Client: The target is an anti-sigma factor antagonist from Enterobacterales: MNFETQSVGNVLVVSPLSRRLDASLSMQFKEEIQAMIVQGSNRILLDFSQVDFIDSSCLGALVSLLKTLQGKGQLAICSLNSNIQGMFKLTRMDKIFTIGVDQQTTLQQMSQQ

My starting design is a 73-residue minibinder: DDEELEKIRRIIKKIERKIPEIPIEEIQDLLYKLIIAFIYGDDDDDDDEEDEEEEKIFVALIELIETRIRQSQ

Backbone model:
């Protein structure tokens, strides 16, 4: 699965380059982020600016990633389109995850924590 | 643990059999509580196989919520 990574301070910004995160891509995405966590990245921002669609498998993967970072670090998400924002609200994921409107704003929120 | 998972599976089976409609807000509350317990629970025996089984339960509950919302629109 293709994605970009960029370190901004102590935050690793991970930007999936796929327009759709279906079941198989969601599993690869989860495994690759978990590997980054094992390698020492414990403050992660997921930038969904190029992602048009996610499914329930992607939401499940995000929950597992948050558990992996529980007590060790921080996971935030940014740049969700309106359809994906609706999914988060319907499942109450908006109450579980830190979500910002864009990368710059969310990085500022993470730096204050 | 196995008993908590069995309760969750019974709830999912009731939803799938269309037993008198459980309000969508109760399904949303159940999902939220299960995710919170999963992320922050005191269970010391978390392993990859149990986490994958619980993830599948979350996926199933999310899909049920989405189906209910689409049908109500």
């Amino acid at each position: 699965m293709n994605f970009e990574t960029q370190s901004v301070g102590n935050v690793l910004v991970v930007s999936p380059l796929s327009r759709r995160l279906d079941a198989s891509l969601s599993m690869q995405f989860k495994e690759e982020i978990q590997a980054m966590i094992v390698q020492g990245s414990n403050r992660i921002l997921l930038d969904f600016s190029q992602v048009d669609f996610i499914d329930s498998s992607c939401l499940g993967a995000l929950v597992s990633l948050l558990k992996t970072l529980q007590g060790k670090g921080q996971l935030a998400i940014c740049s969700l389109n309106s359809n994906i924002q609706g999914m988060f609200k319907l499942t109450r994921m908006d109450k579980i995850f830190t979500i910002g409107v864009d990368q710059q704003t969310t990085l500022q929120q993470m730096s204050q924590q | 643990d196995d008993e908590e998972l069995e309760k969750i599976r019974r709830i999912i089976k009731k939803i799938e059999r269309k037993i008198p409609e459980i309000p969508i807000e109760e399904i949303q509350d159940l999902l939220y509580k299960l995710i919170i317990a999963f992320i922050y629970g005191d269970d010391d025996d978390d392993d990859d196989e149990e986490d994958e089984e619980e993830e599948k339960i979350f996926v199933a509950l999310i899909e049920l919520i989405e189906t209910r919302i689409r049908q109500s629109q």

How does it sit?

Consultant: Binder helices 2 and 3 lie against a mostly helical target surface. The binder's I35, F38, I39, F58 and I62 cover a largely hydrophobic patch, including target L59, V63, L66, M93 and I96. Around it, binder Q28 hydrogen-bonds to the target's L90 backbone, and acidic residues pair with target K30, K67 and R92. Every structure and outcome here is computed, so however believable, none is a measurement.

Client: What about I35V/I39Y/I62F? I35 touches target V63, M93 and I96; I39 touches V63, L66, K67 and Q70; I62 touches S56, L59 and T91.

Consultant: The modelled interaction gets weaker. V35 keeps its partners, Y39 loses target V63 and K67, and F62 adds G60, V63 and M93. The rings may crowd the patch, though no mutation is isolated.

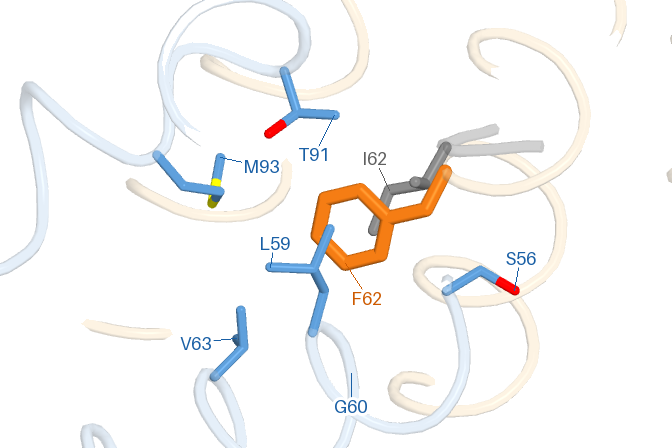
I62F by target S56, L59, G60, V63, T91 and M93, with the old side chain gray, the new orange and target residues blue. The close-ups each come from a single predicted structure, whose polar contacts are dashed; only those that persist from model to model count as bonds in the text.

Client: And D29Y/E66Q? D29 forms a salt bridge with target R92, while E66 grazes M87.

Consultant: This variant is predicted to bind better and becomes the best design so far. Y29 has no lasting contact, and Q66 only brushes target S56 and M87. Contacts don't explain the gain, but removing a charge beside the nonpolar M87 may help.

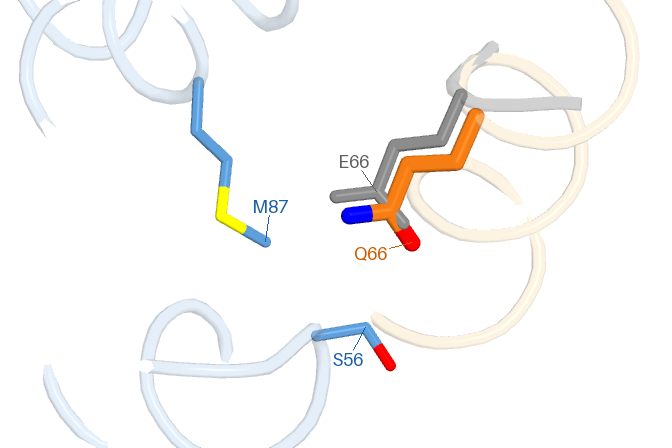
E66Q with target S56 and M87.

Client: What does E16Q/E25D do? E16 has no stable partner, and E25 skims target R92.

Consultant: The modelled interface is essentially unchanged, so neither is kept. Q16 stays clear and D25 still skims R92; both seem peripheral.

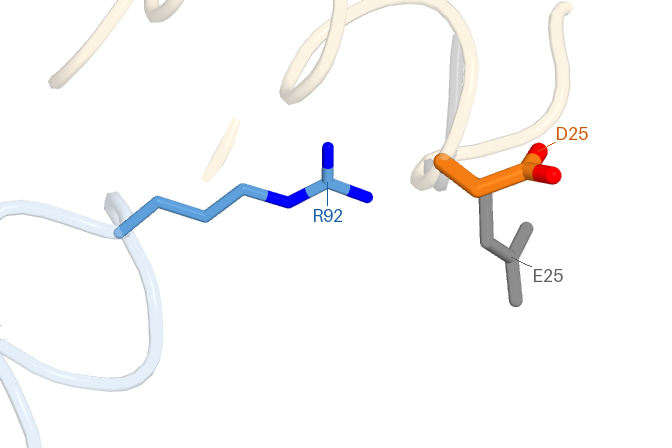
E25D with target R92.

Client: How about D51Q/Q66I? D51 pairs with target K67, and Q66 brushes S56 and M87.

Consultant: It underperforms in silico. Q51 hardly reaches K67, and I66 just grazes M87. Binder D46 also loses a salt bridge to K67, so poorer charge pairing might contribute.

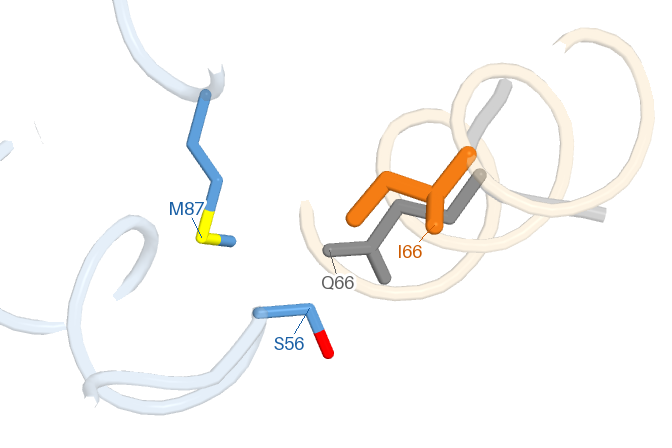
Q66I with target S56 and M87.

Client: And D1H/E25D/I39L? D1 has no regular partner, E25 skims target R92, and I39 contacts V63, L66, K67 and Q70.

Consultant: Predicted binding holds level, and the best design so far stands. H1 remains free, D25 skims R92, and L39 retains target L66 and K67, apparently enough for a similar hydrophobic side chain.

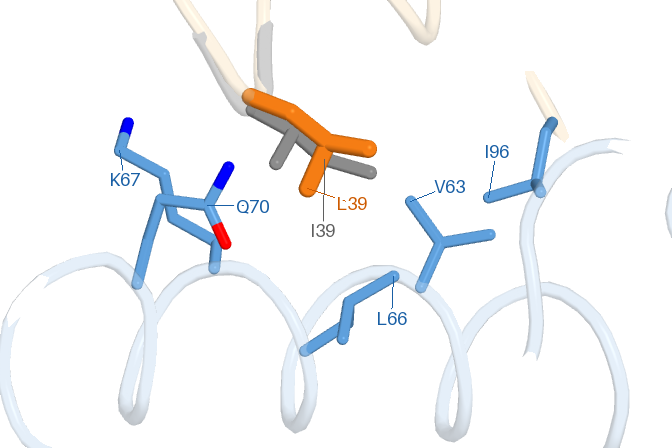
I39L with target V63, L66, K67, Q70 and I96.

Client: What about Y29D/Q66I/I69H? Y29 has no lasting contact, Q66 brushes target S56 and M87, and I69 rests on L90.

Consultant: The modelled interface improves, making this the best design so far. The restored D29 grazes target R92, I66 brushes M87 and L90, and H69 still rests on L90. Binder I62 gains M93, while L31 loosens from T91. Isoleucine plausibly suits those nonpolar neighbours, but Q66I also appears in the weaker D51Q/Q66I, so credit is uncertain.

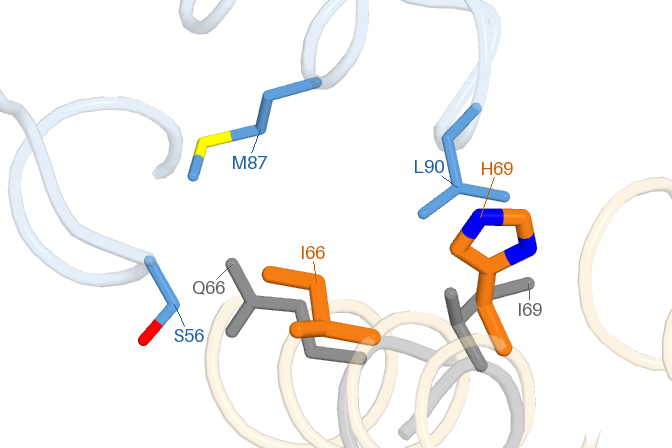
Q66I/I69H with target S56, M87 and L90.

Client: And Y32D/F38Y/I62Y? Y32 now lies on target I96, F38 on V63 and K67, and I62 on S56, L59, T91 and M93.

Consultant: It is predicted to bind worse, although D32 forms salt bridges with target R92 and K95, Y38 keeps its partners, and Y62 adds V63. Binder I35 loses M93 and F58 loses V63, so a ring at 62 may be displacing its neighbours.

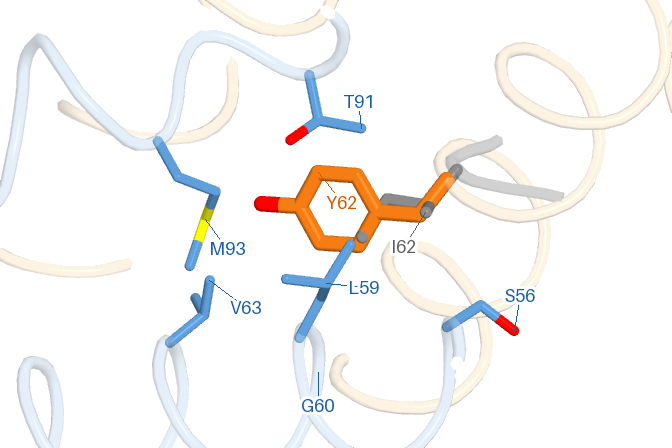
I62Y with target S56, L59, G60, V63, T91 and M93.

Client: How does F38M/Q71L fare? F38 covers target V63 and K67; Q71 has no stable partner.

Consultant: The modelled interface deteriorates. L71 stays clear and M38 keeps both partners, but binder I39 loses K67, and both I39 and Y40 leave Q70. The rigid ring may brace this end of helix 2.

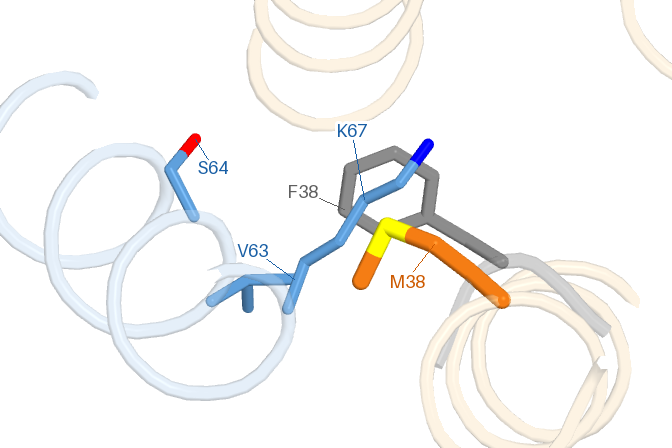
F38M with target V63, S64 and K67.

Client: What about D51Q/E52D? Their salt bridges go to target K67 and K30, respectively.

Consultant: It performs about equally in silico and isn't kept. D52 preserves its bridge, while Q51 only skims target Q34, S64 and T68. Binder F38's backbone gains a hydrogen bond to K67, perhaps compensating.

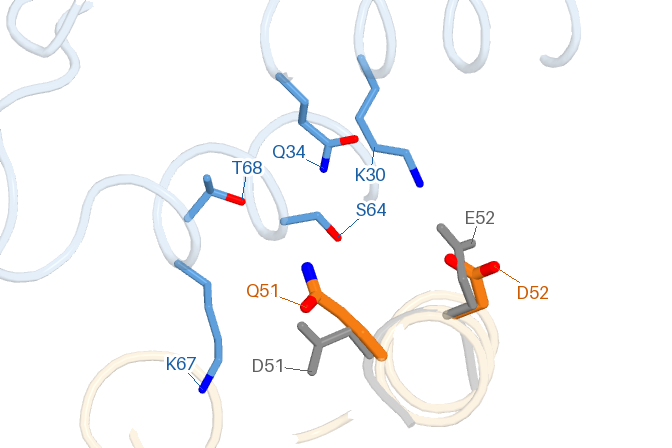
D51Q/E52D with target K30, Q34, S64, K67 and T68.

Client: And I39L/D51Q? I39 meets target L66, K67 and Q70, and D51 pairs with K67.

Consultant: Predicted binding barely moves, so neither carries forward. L39 keeps L66 and K67, Q51 grazes K67, and binder D46 loses its bridge. These K67 salt bridges look dispensable here, which weakens the charge explanation for D51Q/Q66I.

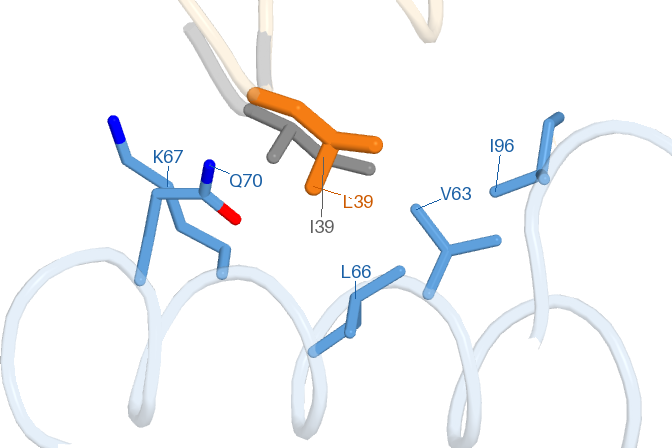
I39L with target V63, L66, K67, Q70 and I96.

Client: What does Q28R/L31D/F58V do? Q28 hydrogen-bonds to target R92 and the L90 backbone, L31 brushes T91 and M93, and F58 covers V63.

Consultant: The modelled interaction gets much weaker. R28 and D31 hold no stable contacts, V58 stays on V63, and packing around target I96 rearranges. Arginine may be repelled by R92, and aspartate probably suits the hydrophobic edge poorly, but the effects can't be separated.

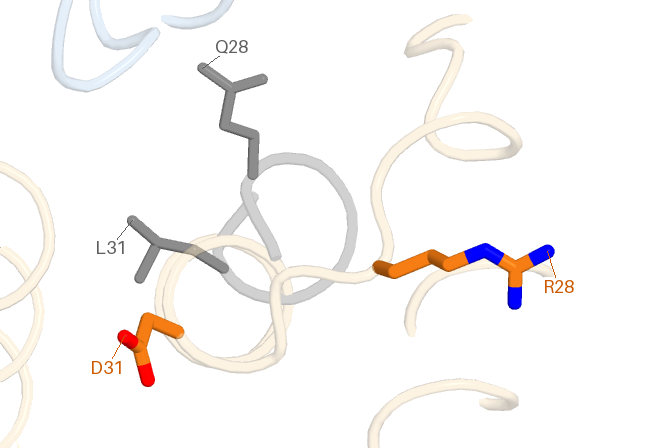
Q28R/L31D, with the old binder laid onto the new pose and no target residue near enough to draw.

Client: How about Y32T/D51Q? Y32 lies on target I96, and D51 pairs with K67.

Consultant: The modelled interface is comparable, leaving the best design so far in place. T32 just skims target R92 and Q51 grazes K67, suggesting that the tyrosine's packing isn't essential.

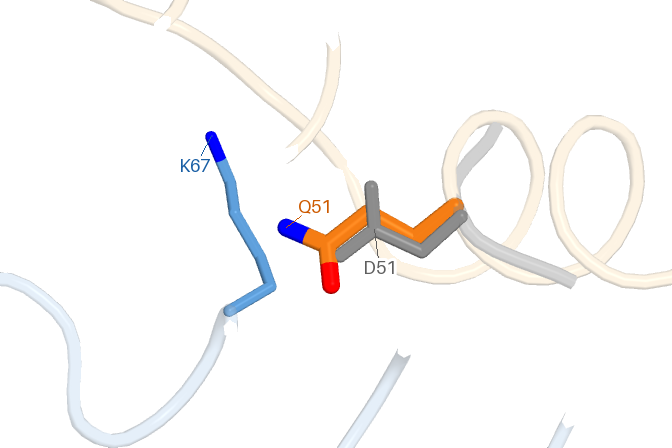
D51Q with target K67.

Client: And E25P/L31M? E25 skims target R92; L31 brushes T91 and M93.

Consultant: This one underperforms in silico. P25 still skims R92 and M31 settles against T91, so contacts offer little explanation. Proline might disturb helix 2, or methionine's flexibility might carry a cost.

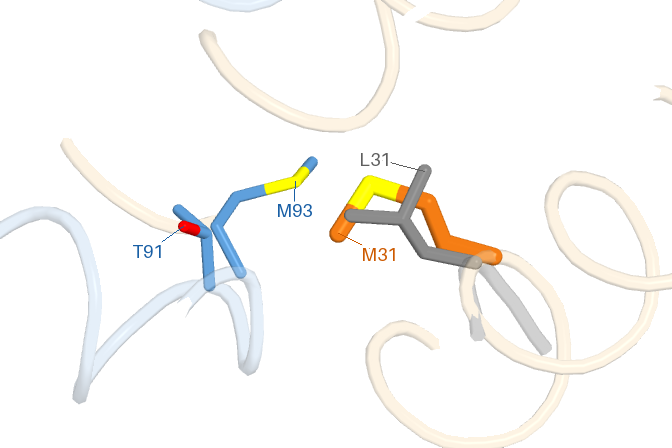
L31M with target T91 and M93.

Client: What about I19F/I39L/E63D? I19 has no regular partner, I39 meets target L66, K67 and Q70, and E63 hydrogen-bonds to S56.

Consultant: It is predicted to bind about as well and isn't adopted. F19 stays clear, L39 retains L66 and K67, and D63 keeps the hydrogen bond, so the shorter acid apparently suffices.

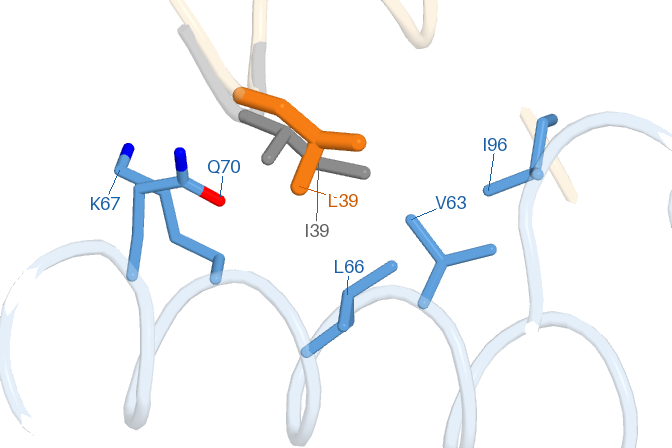
I39L with target V63, L66, K67, Q70 and I96.

Client: And Q28W/I35V/I65V? Q28 hydrogen-bonds to target L90 and R92, I35 covers V63, M93 and I96, and I65 touches L90.

Consultant: The modelled interface deteriorates sharply. W28 keeps the L90 bond but only packs against R92, V65 adds T91, and both V35 and binder I62 lose M93. Thinner hydrophobic packing and the missing hydrogen bond could both contribute.

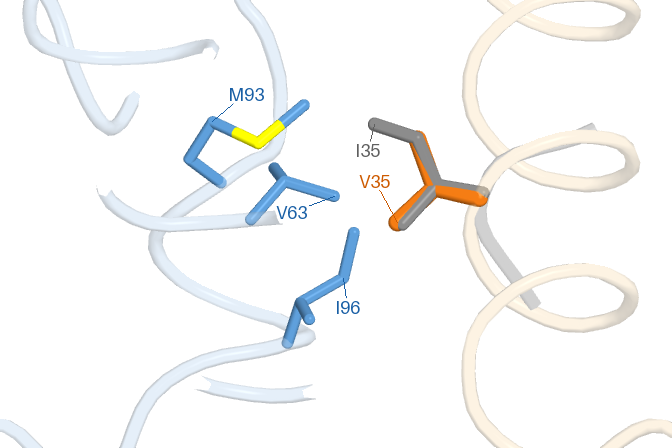
I35V with target V63, M93 and I96.

Client: How does F38M/E63D fare? F38 covers target V63 and K67, and E63 bonds to S56.

Consultant: Predicted binding is worse. M38 keeps its partners, D63 barely reaches S56, and binder I39 and Y40 again lose K67 and Q70, respectively. Since E63D is tolerated elsewhere, F38M is the likelier cause.

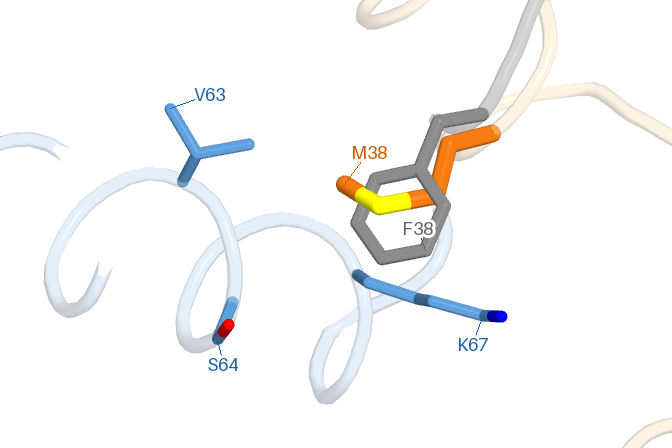
F38M with target V63, S64 and K67.

Client: What about Y32R/I39T/E52R? Y32 lies on target I96, I39 meets L66, K67 and Q70, and E52 pairs with K30.

Consultant: The modelled interaction gets weaker. Neither arginine finds a stable partner, and T39 loses Q70. Positive charges probably clash with target K30 and R92, and threonine offers less hydrophobic surface.

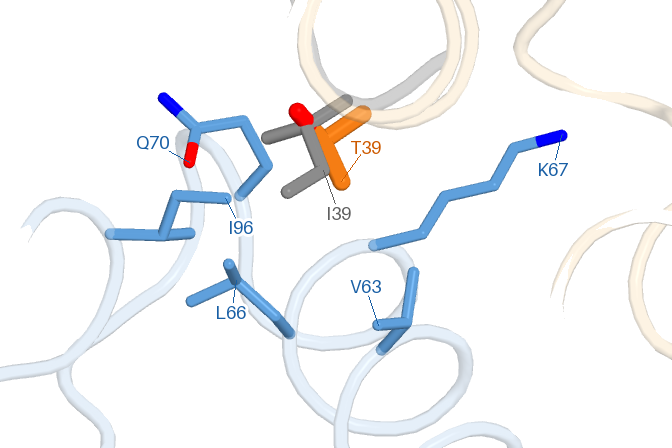
I39T with target V63, L66, K67, Q70 and I96.

Client: And F38M/I39L/H69Q? F38 covers target V63 and K67, I39 meets L66, K67 and Q70, and H69 rests on L90.

Consultant: It underperforms badly in silico, though L39 loses only Q70 and the other two keep their partners. F38M is again suspect, and losing the ring at 69 may add to it, but contacts don't explain so large a drop.

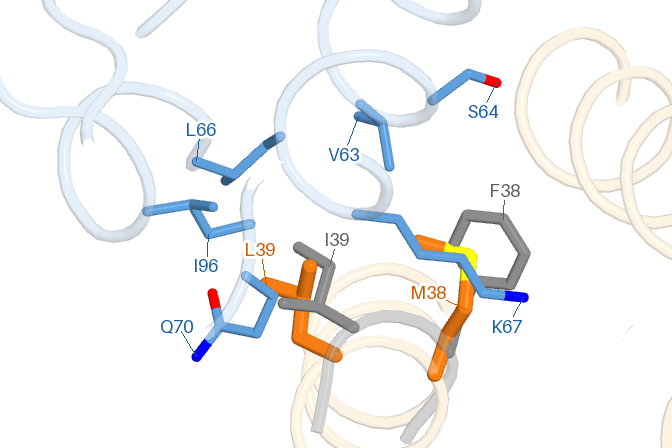
F38M/I39L with target V63, S64, L66, K67, Q70 and I96.

Client: Which design is best overall?

Consultant: The one from Y29D/Q66I/I69H, which differs from the start by E66I/I69H. It has a confidently modelled interface and is predicted to bind better than the start: DDEELEKIRRIIKKIERKIPEIPIEEIQDLLYKLIIAFIYGDDDDDDDEEDEEEEKIFVALIELIITRHRQSQ

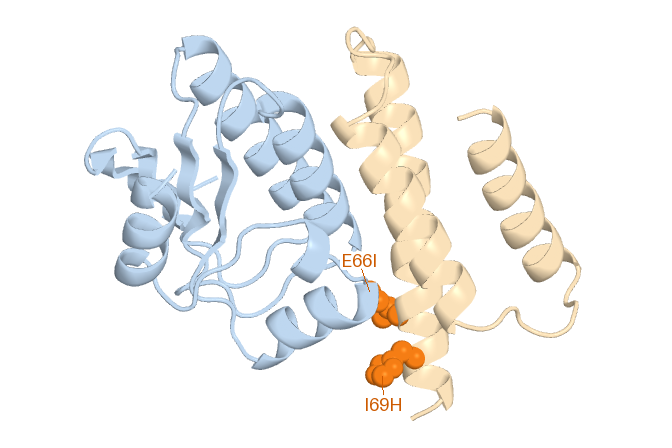
The final complex, target pale blue and binder pale orange, with side chains that differ from the start as orange spheres.

Client: So what does this target want?

Consultant: The predictions favor a hydrophobic centre over target L59, V63, L66, M93 and I96: isoleucine at binder positions 35 and 62, phenylalanine at 38 and probably 58, and isoleucine or leucine at 39. Around it, they favor Q28 bonding to target L90 and R92, acids at 52 and 55 facing K30, an acid at 63 facing S56, and I66 with H69 near M87 and L90. Binder positions 32 and 51 tolerate neutral polar replacements.

They disfavor methionine at 38, rings at 62, valine at 35, aspartate at 31, tryptophan at 28, and arginines facing the target's positive rim. Because mutations always come in groups, each preference is an inference, best supported for F38.